# An antibody Fv on the helical face of CsbD

The binder, an antibody Fv, covered a largely helical surface of general stress protein CsbD from Blautia, where acidic and basic side chains lay among aromatic and aliphatic ones. None of these binders was made or assayed; all structures and outcomes were computed.

Target sequence: MALVNGSNEYWKVYDHAERIYRKKCNTYGSEHDEWVERGKNLADQLREKHGYGDSEVESIIDKYYLDRD

Starting Fv: VH: QVQLLESGGKLVKPGGSLRLSCAASGFDIEFHRLIWIRQAPGKGLEWISYIGIPRGHSIYADSLMGRFTISRDNAKNSLYLQMNSLRTEDTAVYYCAREDFDDDELGIGYTYIEHWGQGTLVTVSS VL: DIVMTQSPLSLPVTPGEPASISCRSSQSLSSPLFGASLEWYLQKPGQSPQLLIYLASNRASGVPDRFSGSGSGTDFTLKISRVEAEDAGVYYCMQQRFVPYTFGGGTKVEIK

The two are predicted to dock like this:
Amino acid sequence: MALVNGSNEYWKVYDHAERIYRKKCNTYGSEHDEWVERGKNLADQLREKHGYGDSEVESIIDKYYLDRD
Amino acid sequence: QVQLLESGGKLVKPGGSLRLSCAASGFDIEFHRLIWIRQAPGKGLEWISYIGIPRGHSIYADSLMGRFTISRDNAKNSLYLQMNSLRTEDTAVYYCAREDFDDDELGIGYTYIEHWGQGTLVTVSS
Amino acid sequence: DIVMTQSPLSLPVTPGEPASISCRSSQSLSSPLFGASLEWYLQKPGQSPQLLIYLASNRASGVPDRFSGSGSGTDFTLKISRVEAEDAGVYYCMQQRFVPYTFGGGTKVEIK
């Protein structure tokens, strides 16, 4: 079931993705690696456990995936 | 330790304006959704507004939209509530609060309000 | 806006006895993503509210196991298995599935 755009659930996921991104950018070493892994886990859970497509995941967490390298 | 401290509450005449501040310590506010909640004397709790993680959005209780503005200043680690066109029914203790998260259990961003300030009293009276 | 109805409004309790507080919402609080988006708070006299239970049944950090939450959909219950003097105060349920977040009217627990 897809998130309703503009719902509180949508914004909580959006904020969590933004939080992970900012933590990744402001940490170093093993702590940085931990936040990178949390971003991958968020994306994987949205795709695999909740059935969101790539377009829906990108709309929520695209700034995380902008750093593909 | 996480602390939130509200300030700026005072007596204001109807129609006036007031800005409340909330100073945070022990954490960086940029990683949290932040909230204002109020409580009229002898009454229950009323949610007012939240502000999301930066580049996010703000949402207000319907009856307050247009009169109140929530904002944050990450450099000062502070949250603000600008209140305009004050009415006597706005008399309350105003709390700031932080939404906490437990990503180990939920993994996708559910949050709950666990840290509250001690409140600041706003009185709107002639 | 979602109406949250608590009962009873006042609950005098003898120390050591159980207590039960009901909360009913005007719409289902079951979030497809998160589950039951219902929290319980205690406000002790002269203090700020403190979180007891989140997602209907999870105890917040440091909350004694005598507190338990249950329920789903529109009907929720907070139970205290053995009330202690420090449990006095006003208990609020809150929903956050829908914006604006809304609280119940409160249940005042008095120790007698």

Numbering runs sequentially along each chain, not by an antibody scheme. Binder residues are marked heavy-chain or light-chain; all others belong to the target. Each variant was compared with the baseline, the best design up to that point.

## Heavy-chain R to A at position 33 and I to L at position 53

In CDR-H1, the arginine paired with D15 but lay against the like-charged K12. In CDR-H2, the isoleucine contacted D15 and E18, its backbone hydrogen-bonded to D15.

The variant was predicted to improve binding and became the baseline. Alanine only grazed R19, while leucine kept the isoleucine's contacts and added R19. Heavy-chain Y50 gained a hydrogen bond to D15. Relief of repulsion and better packing may both have contributed.

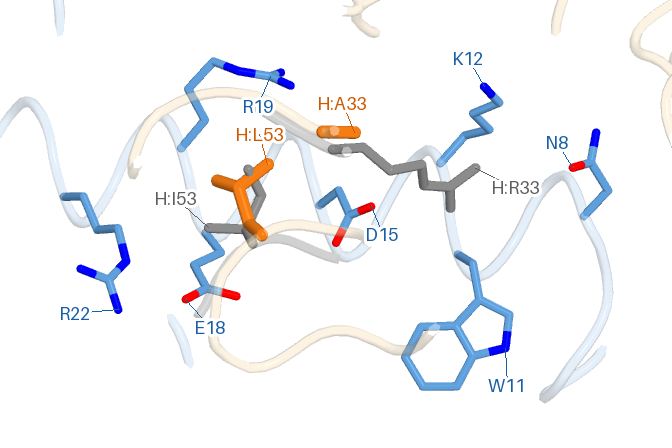
Heavy-chain R to A at 33 and I to L at 53 near K12, D15, E18 and R19, with old side chains gray, new ones orange and target residues blue. Dashes in these pictures mark polar contacts in a single prediction; the text goes by what most predictions agree on, which may be fewer bonds.

## Heavy-chain I to V at position 108 and light-chain L to R at position 33

The CDR-H3 isoleucine rested on L42, Q45 and K49, and the CDR-L1 leucine on E9, K49 and H50.

This pair was computed to be strongly unfavorable. Valine retained L42 and Q45, but arginine abandoned the leucine's partners for V13. A positive charge may have been poorly suited to a site beside K49.

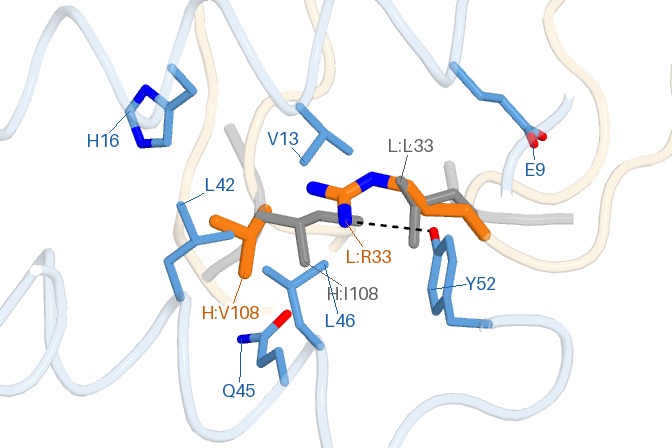
Heavy-chain I to V at 108 and light-chain L to R at 33, with E9, V13, L42 and Q45.

## Heavy-chain G to N at position 107 and I to M at position 108

The glycine skimmed N41, L42 and Q45, next to the isoleucine on L42, Q45 and K49.

Together the mutations were predicted to impair binding. Asparagine found no lasting partner, while methionine reached L42, Q45, L46 and H50. Heavy-chain L53 and D103 lost hydrogen bonds to D15 and H16, suggesting that the wider reach came with a shifted fit.

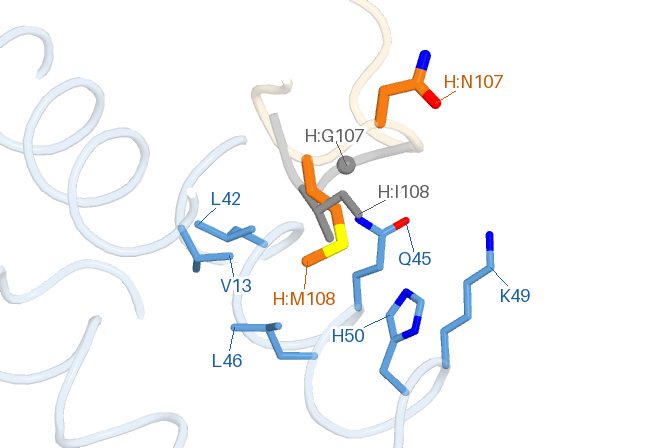
Heavy-chain G to N at 107 and I to M at 108, with L42, Q45, L46 and H50.

## Heavy-chain D to Y at position 103 and G to H at position 109

The CDR-H3 aspartate formed a salt bridge with R38 and a hydrogen bond with H16, which the glycine only brushed.

The change was predicted to be damaging. Tyrosine lay against W35 and R38, and histidine against H16 and L42. The added packing apparently did not repay the lost polar interactions.

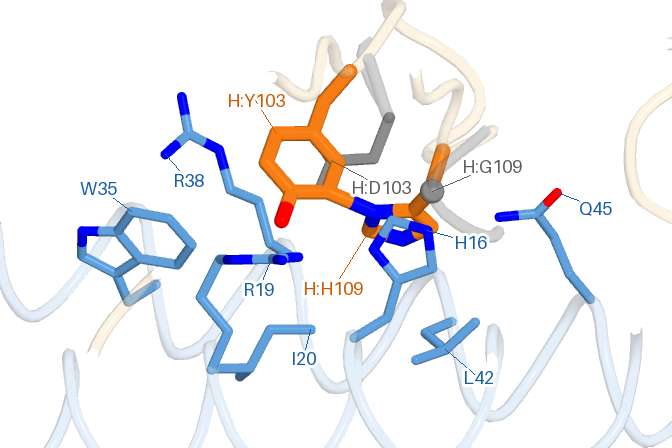
Heavy-chain D to Y at 103 and G to H at 109, with H16, W35, R38 and L42.

## Heavy-chain F to W at position 31 and L to N at position 53

The CDR-H1 phenylalanine contacted R22, K23 and N26, with a backbone hydrogen bond to R19. The leucine covered D15, E18 and R19.

The result was computed to be unfavorable. Tryptophan lay on R19, R22 and K23, but asparagine scarcely reached D15 and R19, and both positions lost their backbone bonds. A short polar group probably covered this stretch less well than leucine.

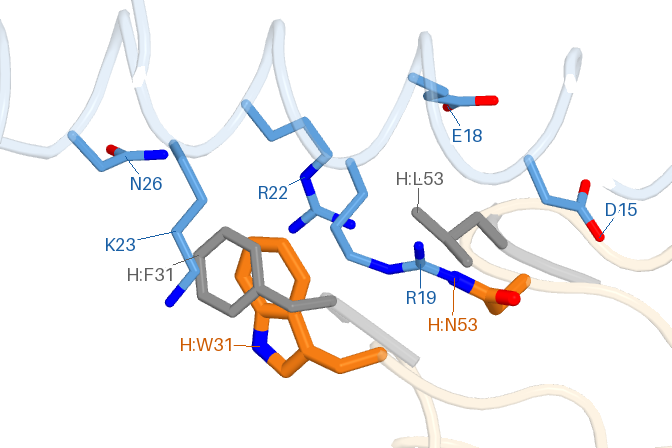
Heavy-chain F to W at 31 and L to N at 53, with D15, R19, R22 and K23.

## Heavy-chain P to V at position 54 and I to V at position 108

The CDR-H2 proline touched only R22; the isoleucine touched L42, Q45 and K49.

These mutations were predicted to be advantageous, and both joined the baseline. Heavy-chain V54 nestled against W11, Y14, D15 and E18 and made a backbone hydrogen bond to D15, plausibly using the amide hydrogen that proline lacks. Heavy-chain V108 merely kept L42 and Q45, so position 54 seemed the likelier source of the gain. Meanwhile, heavy-chain Y50 switched its hydrogen bond from D15 to K12.

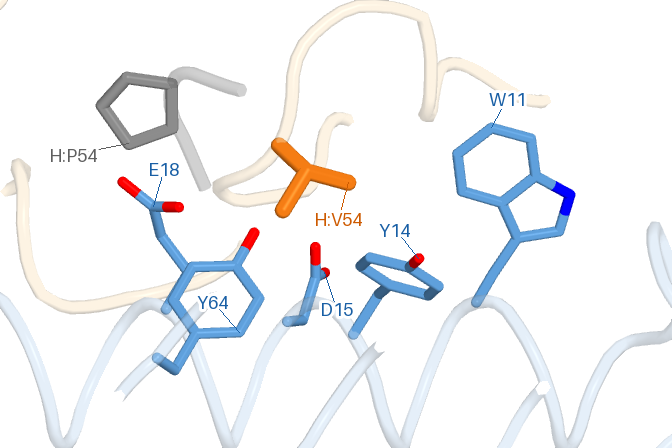
Heavy-chain P to V at 54 beside W11, Y14, D15 and E18, with the old binder superimposed on the new pose.

## Heavy-chain H to R at position 57 and D to E at position 103

The CDR-H2 histidine lay on W11 and hydrogen-bonded to D15, while the aspartate linked H16 and R38.

The variant was predicted to impair binding. Arginine kept only W11, and glutamate only the R38 salt bridge. Preserving charge at position 103 did not preserve every contact, and both longer side chains may have overshot a partner.

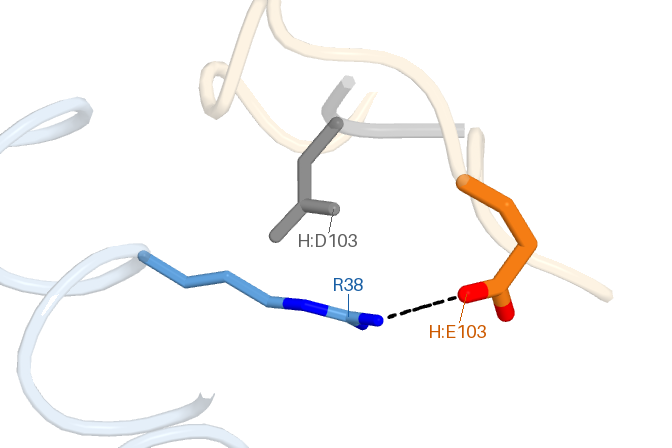
Heavy-chain D to E at 103 beside R38, with the old binder superimposed on the new pose.

## Heavy-chain L to F at positions 53 and 106

The first leucine covered D15, E18 and R19, with backbone bonds to D15 and R22. The second, in CDR-H3, grazed Q45.

The substitutions were predicted to be severely damaging. Heavy-chain F53 kept the packing but lost the R22 bond, and heavy-chain F106 remained peripheral. Crowding in CDR-H2 was possible, but the modest contact changes did not explain so large a penalty.

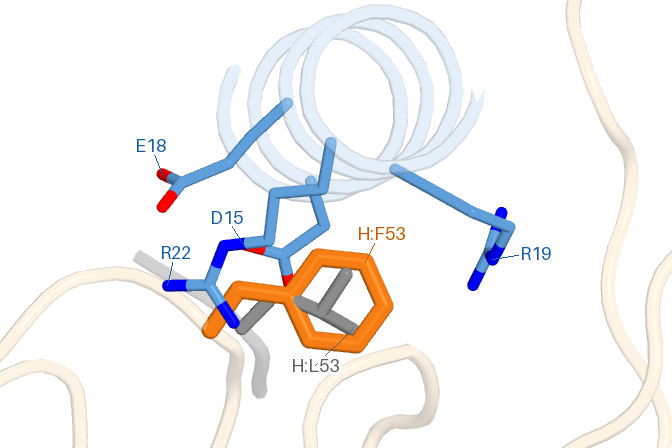
Heavy-chain L to F at 53, with D15, E18, R19 and R22.

## Heavy-chain Y to W at position 50 and light-chain P to L at position 32

The CDR-H2 tyrosine hydrogen-bonded to K12, and the CDR-L1 proline rested on M1.

Both together were predicted to be tolerated, with no clear gain, so the baseline stood. Tryptophan settled on W11 and D15, and leucine on K49 and H50. New contacts may simply have balanced those lost.

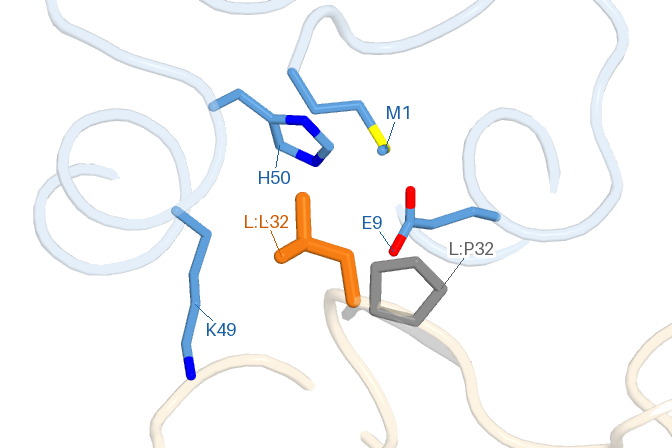
Light-chain P to L at 32, with M1, K49 and H50.

## Heavy-chain T to E at position 111 and light-chain Y to Q at position 101

The CDR-H3 threonine hydrogen-bonded to K12. The CDR-L3 tyrosine both packed against N8 and hydrogen-bonded to it.

This combination was computed to be unfavorable. Glutamate formed salt bridges with K12 and R19 but approached the acidic D15, and glutamine hardly reached N8. Repulsion, the loosened hold on N8, or both could have outweighed the new pairs.

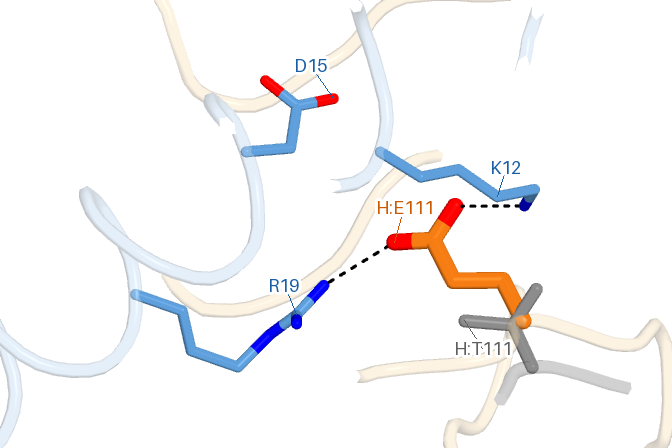
Heavy-chain T to E at 111, with K12, D15 and R19.

## Heavy-chain R to Y at position 55 and D to W at position 103

The CDR-H2 arginine only brushed W11, whereas the aspartate engaged H16 and R38.

The mutations were predicted to impair binding. Tyrosine made no stable contact, and tryptophan spread over I20, W35 and R38. Again, an aromatic ring seemed a poor exchange for the carboxylate.

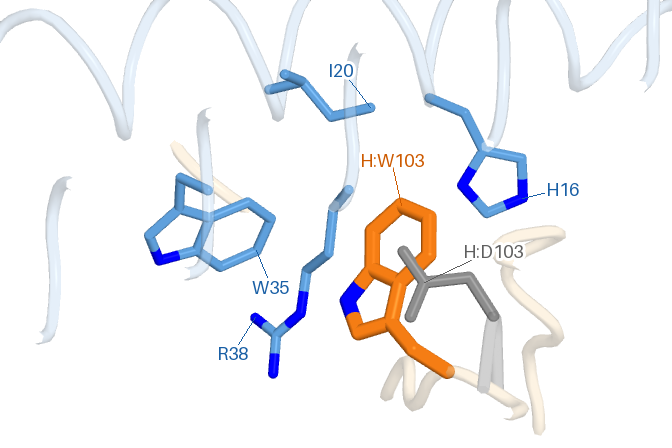
Heavy-chain D to W at 103, with H16, I20, W35 and R38.

## Heavy-chain L to Q at position 106 and light-chain F to R at position 34

The leucine skimmed Q45, and the CDR-L1 phenylalanine lay across E9 and K12.

The variant was predicted to be damaging. Glutamine stayed at the margin, while arginine lost E9 and touched only K12. Replacing a ring with a positive charge beside lysine was the more plausible cost.

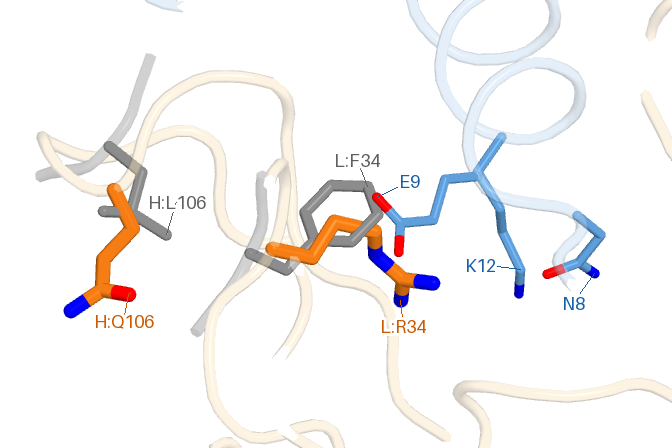
Heavy-chain L to Q at 106 and light-chain F to R at 34, with N8, E9 and K12.

## Heavy-chain F to W at position 31 and V to N at position 54

The phenylalanine contacted R19, R22 and K23; the valine sat among W11, Y14, D15 and E18.

The pair was computed to be unfavorable. Tryptophan reproduced the phenylalanine's contacts, but asparagine only grazed E18 and R22. Losing the valine's packing and backbone bond probably mattered most.

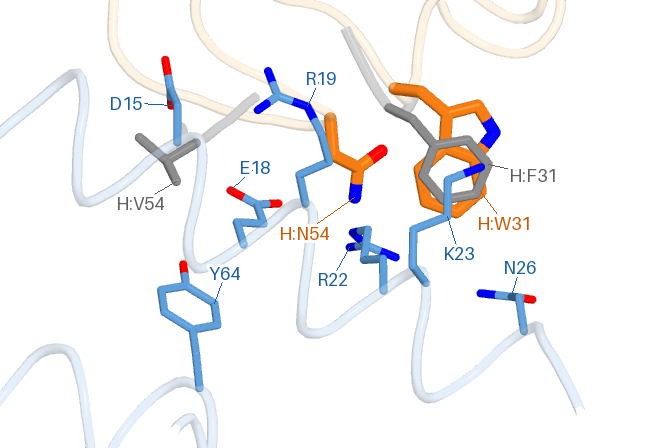
Heavy-chain F to W at 31 and V to N at 54, with D15, E18, R19, R22 and K23.

## Heavy-chain L to R at position 53 and T to D at position 111

The leucine spanned D15 to R22, and the threonine hydrogen-bonded to K12.

These changes were predicted to impair binding greatly. The modelled pose was too uncertain for contacts to be assigned. Arginine near R19 and R22, or aspartate near D15, might have introduced repulsion, but this remained conjecture.

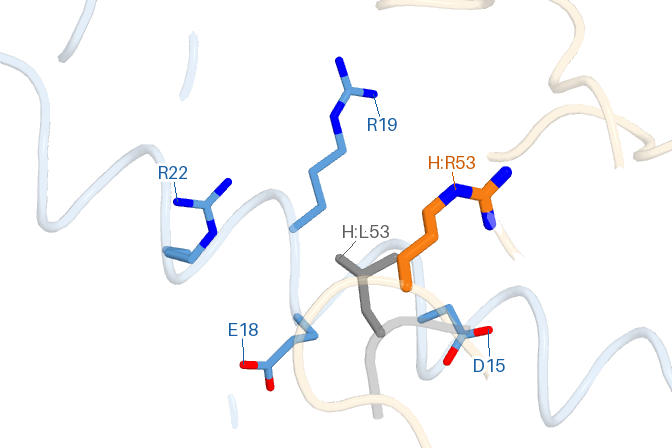
Heavy-chain L to R at 53, with D15, E18, R19 and R22.

## Heavy-chain R to Q at position 55 and light-chain L to V at position 33

The arginine touched W11 lightly. The leucine contacted E9 and K49, with a backbone bond to K49.

Predicted binding was essentially unchanged, and the baseline was kept. Glutamine had no persistent partner, while valine lay on E9 and H50. A smaller aliphatic group apparently sufficed.

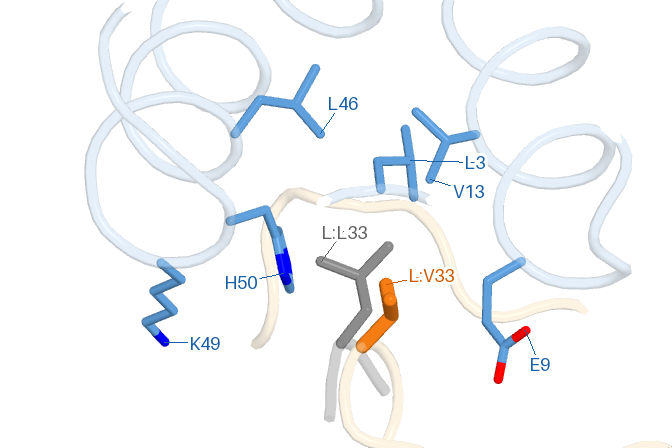
Light-chain L to V at 33, with E9, K49 and H50.

## Heavy-chain Y to L at position 50 and G to K at position 107

The tyrosine hydrogen-bonded to K12, and the glycine skirted H16, N41, L42 and Q45.

The variant was predicted to be tolerated but did not displace the baseline. Neither new residue held a contact, and heavy-chain D103 lost H16. The tyrosine's bond and that H16 contact therefore appeared dispensable in this setting.

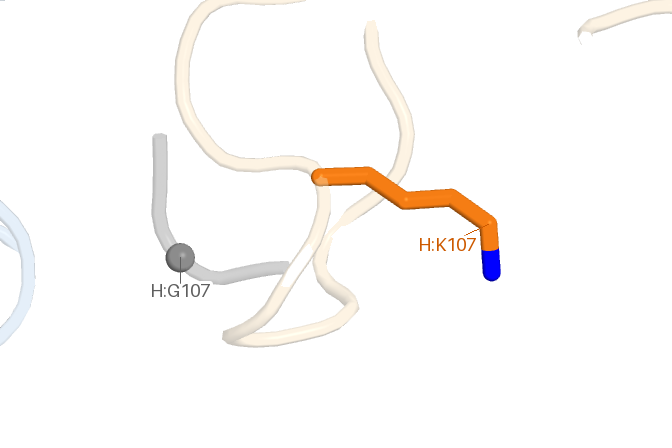
Heavy-chain G to K at 107, with the old binder superimposed on the new pose and no target residue near enough to draw.

## The resulting complex

The best design carried four heavy-chain mutations: R to A at 33, I to L at 53, P to V at 54 and I to V at 108. It was predicted to bind far better than the starting Fv, with a confidently modelled interface.

Final Fv: VH: QVQLLESGGKLVKPGGSLRLSCAASGFDIEFHALIWIRQAPGKGLEWISYIGLVRGHSIYADSLMGRFTISRDNAKNSLYLQMNSLRTEDTAVYYCAREDFDDDELGVGYTYIEHWGQGTLVTVSS VL: DIVMTQSPLSLPVTPGEPASISCRSSQSLSSPLFGASLEWYLQKPGQSPQLLIYLASNRASGVPDRFSGSGSGTDFTLKISRVEAEDAGVYYCMQQRFVPYTFGGGTKVEIK

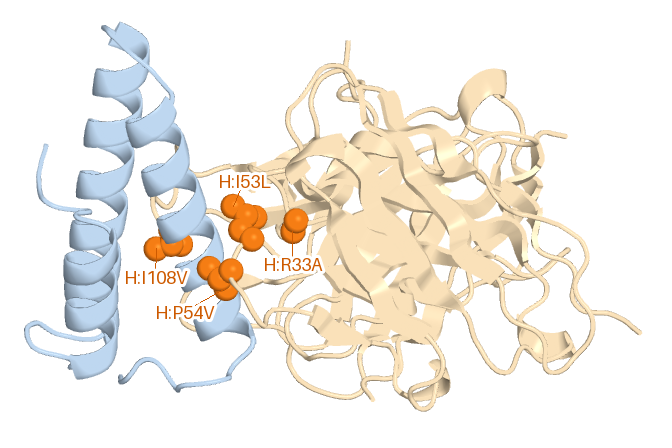
The final complex, with the target pale blue, the binder pale orange and mutated side chains as orange spheres.

## What the predictions favored

Because mutations came in pairs, individual preferences remained inferences. The predictions favored moderate-sized aliphatic residues at heavy-chain 53 and 54, covering the helix from W11 to R19 while their backbone bonded to D15. They also favored heavy-chain A33, H57 against W11 and D15, F31 against R22 and K23, D103 paired with R38, and neutral T111 beside K12. Heavy-chain V108 was enough for L42 and Q45, and heavy-chain E99 and F101, never varied, held K12 and the H16 region.

Light-chain 33 suited leucine or valine, with light-chain F34 over E9 and K12 and light-chain Y101 on N8. Heavy-chain 50, 55 and 107 and light-chain 32 showed some latitude.

The predictions argued against positive charges beside K12 or K49, acids at heavy-chain 111, polar or bulky replacements at heavy-chain 53, asparagine at heavy-chain 54, and anything larger than aspartate at heavy-chain 103.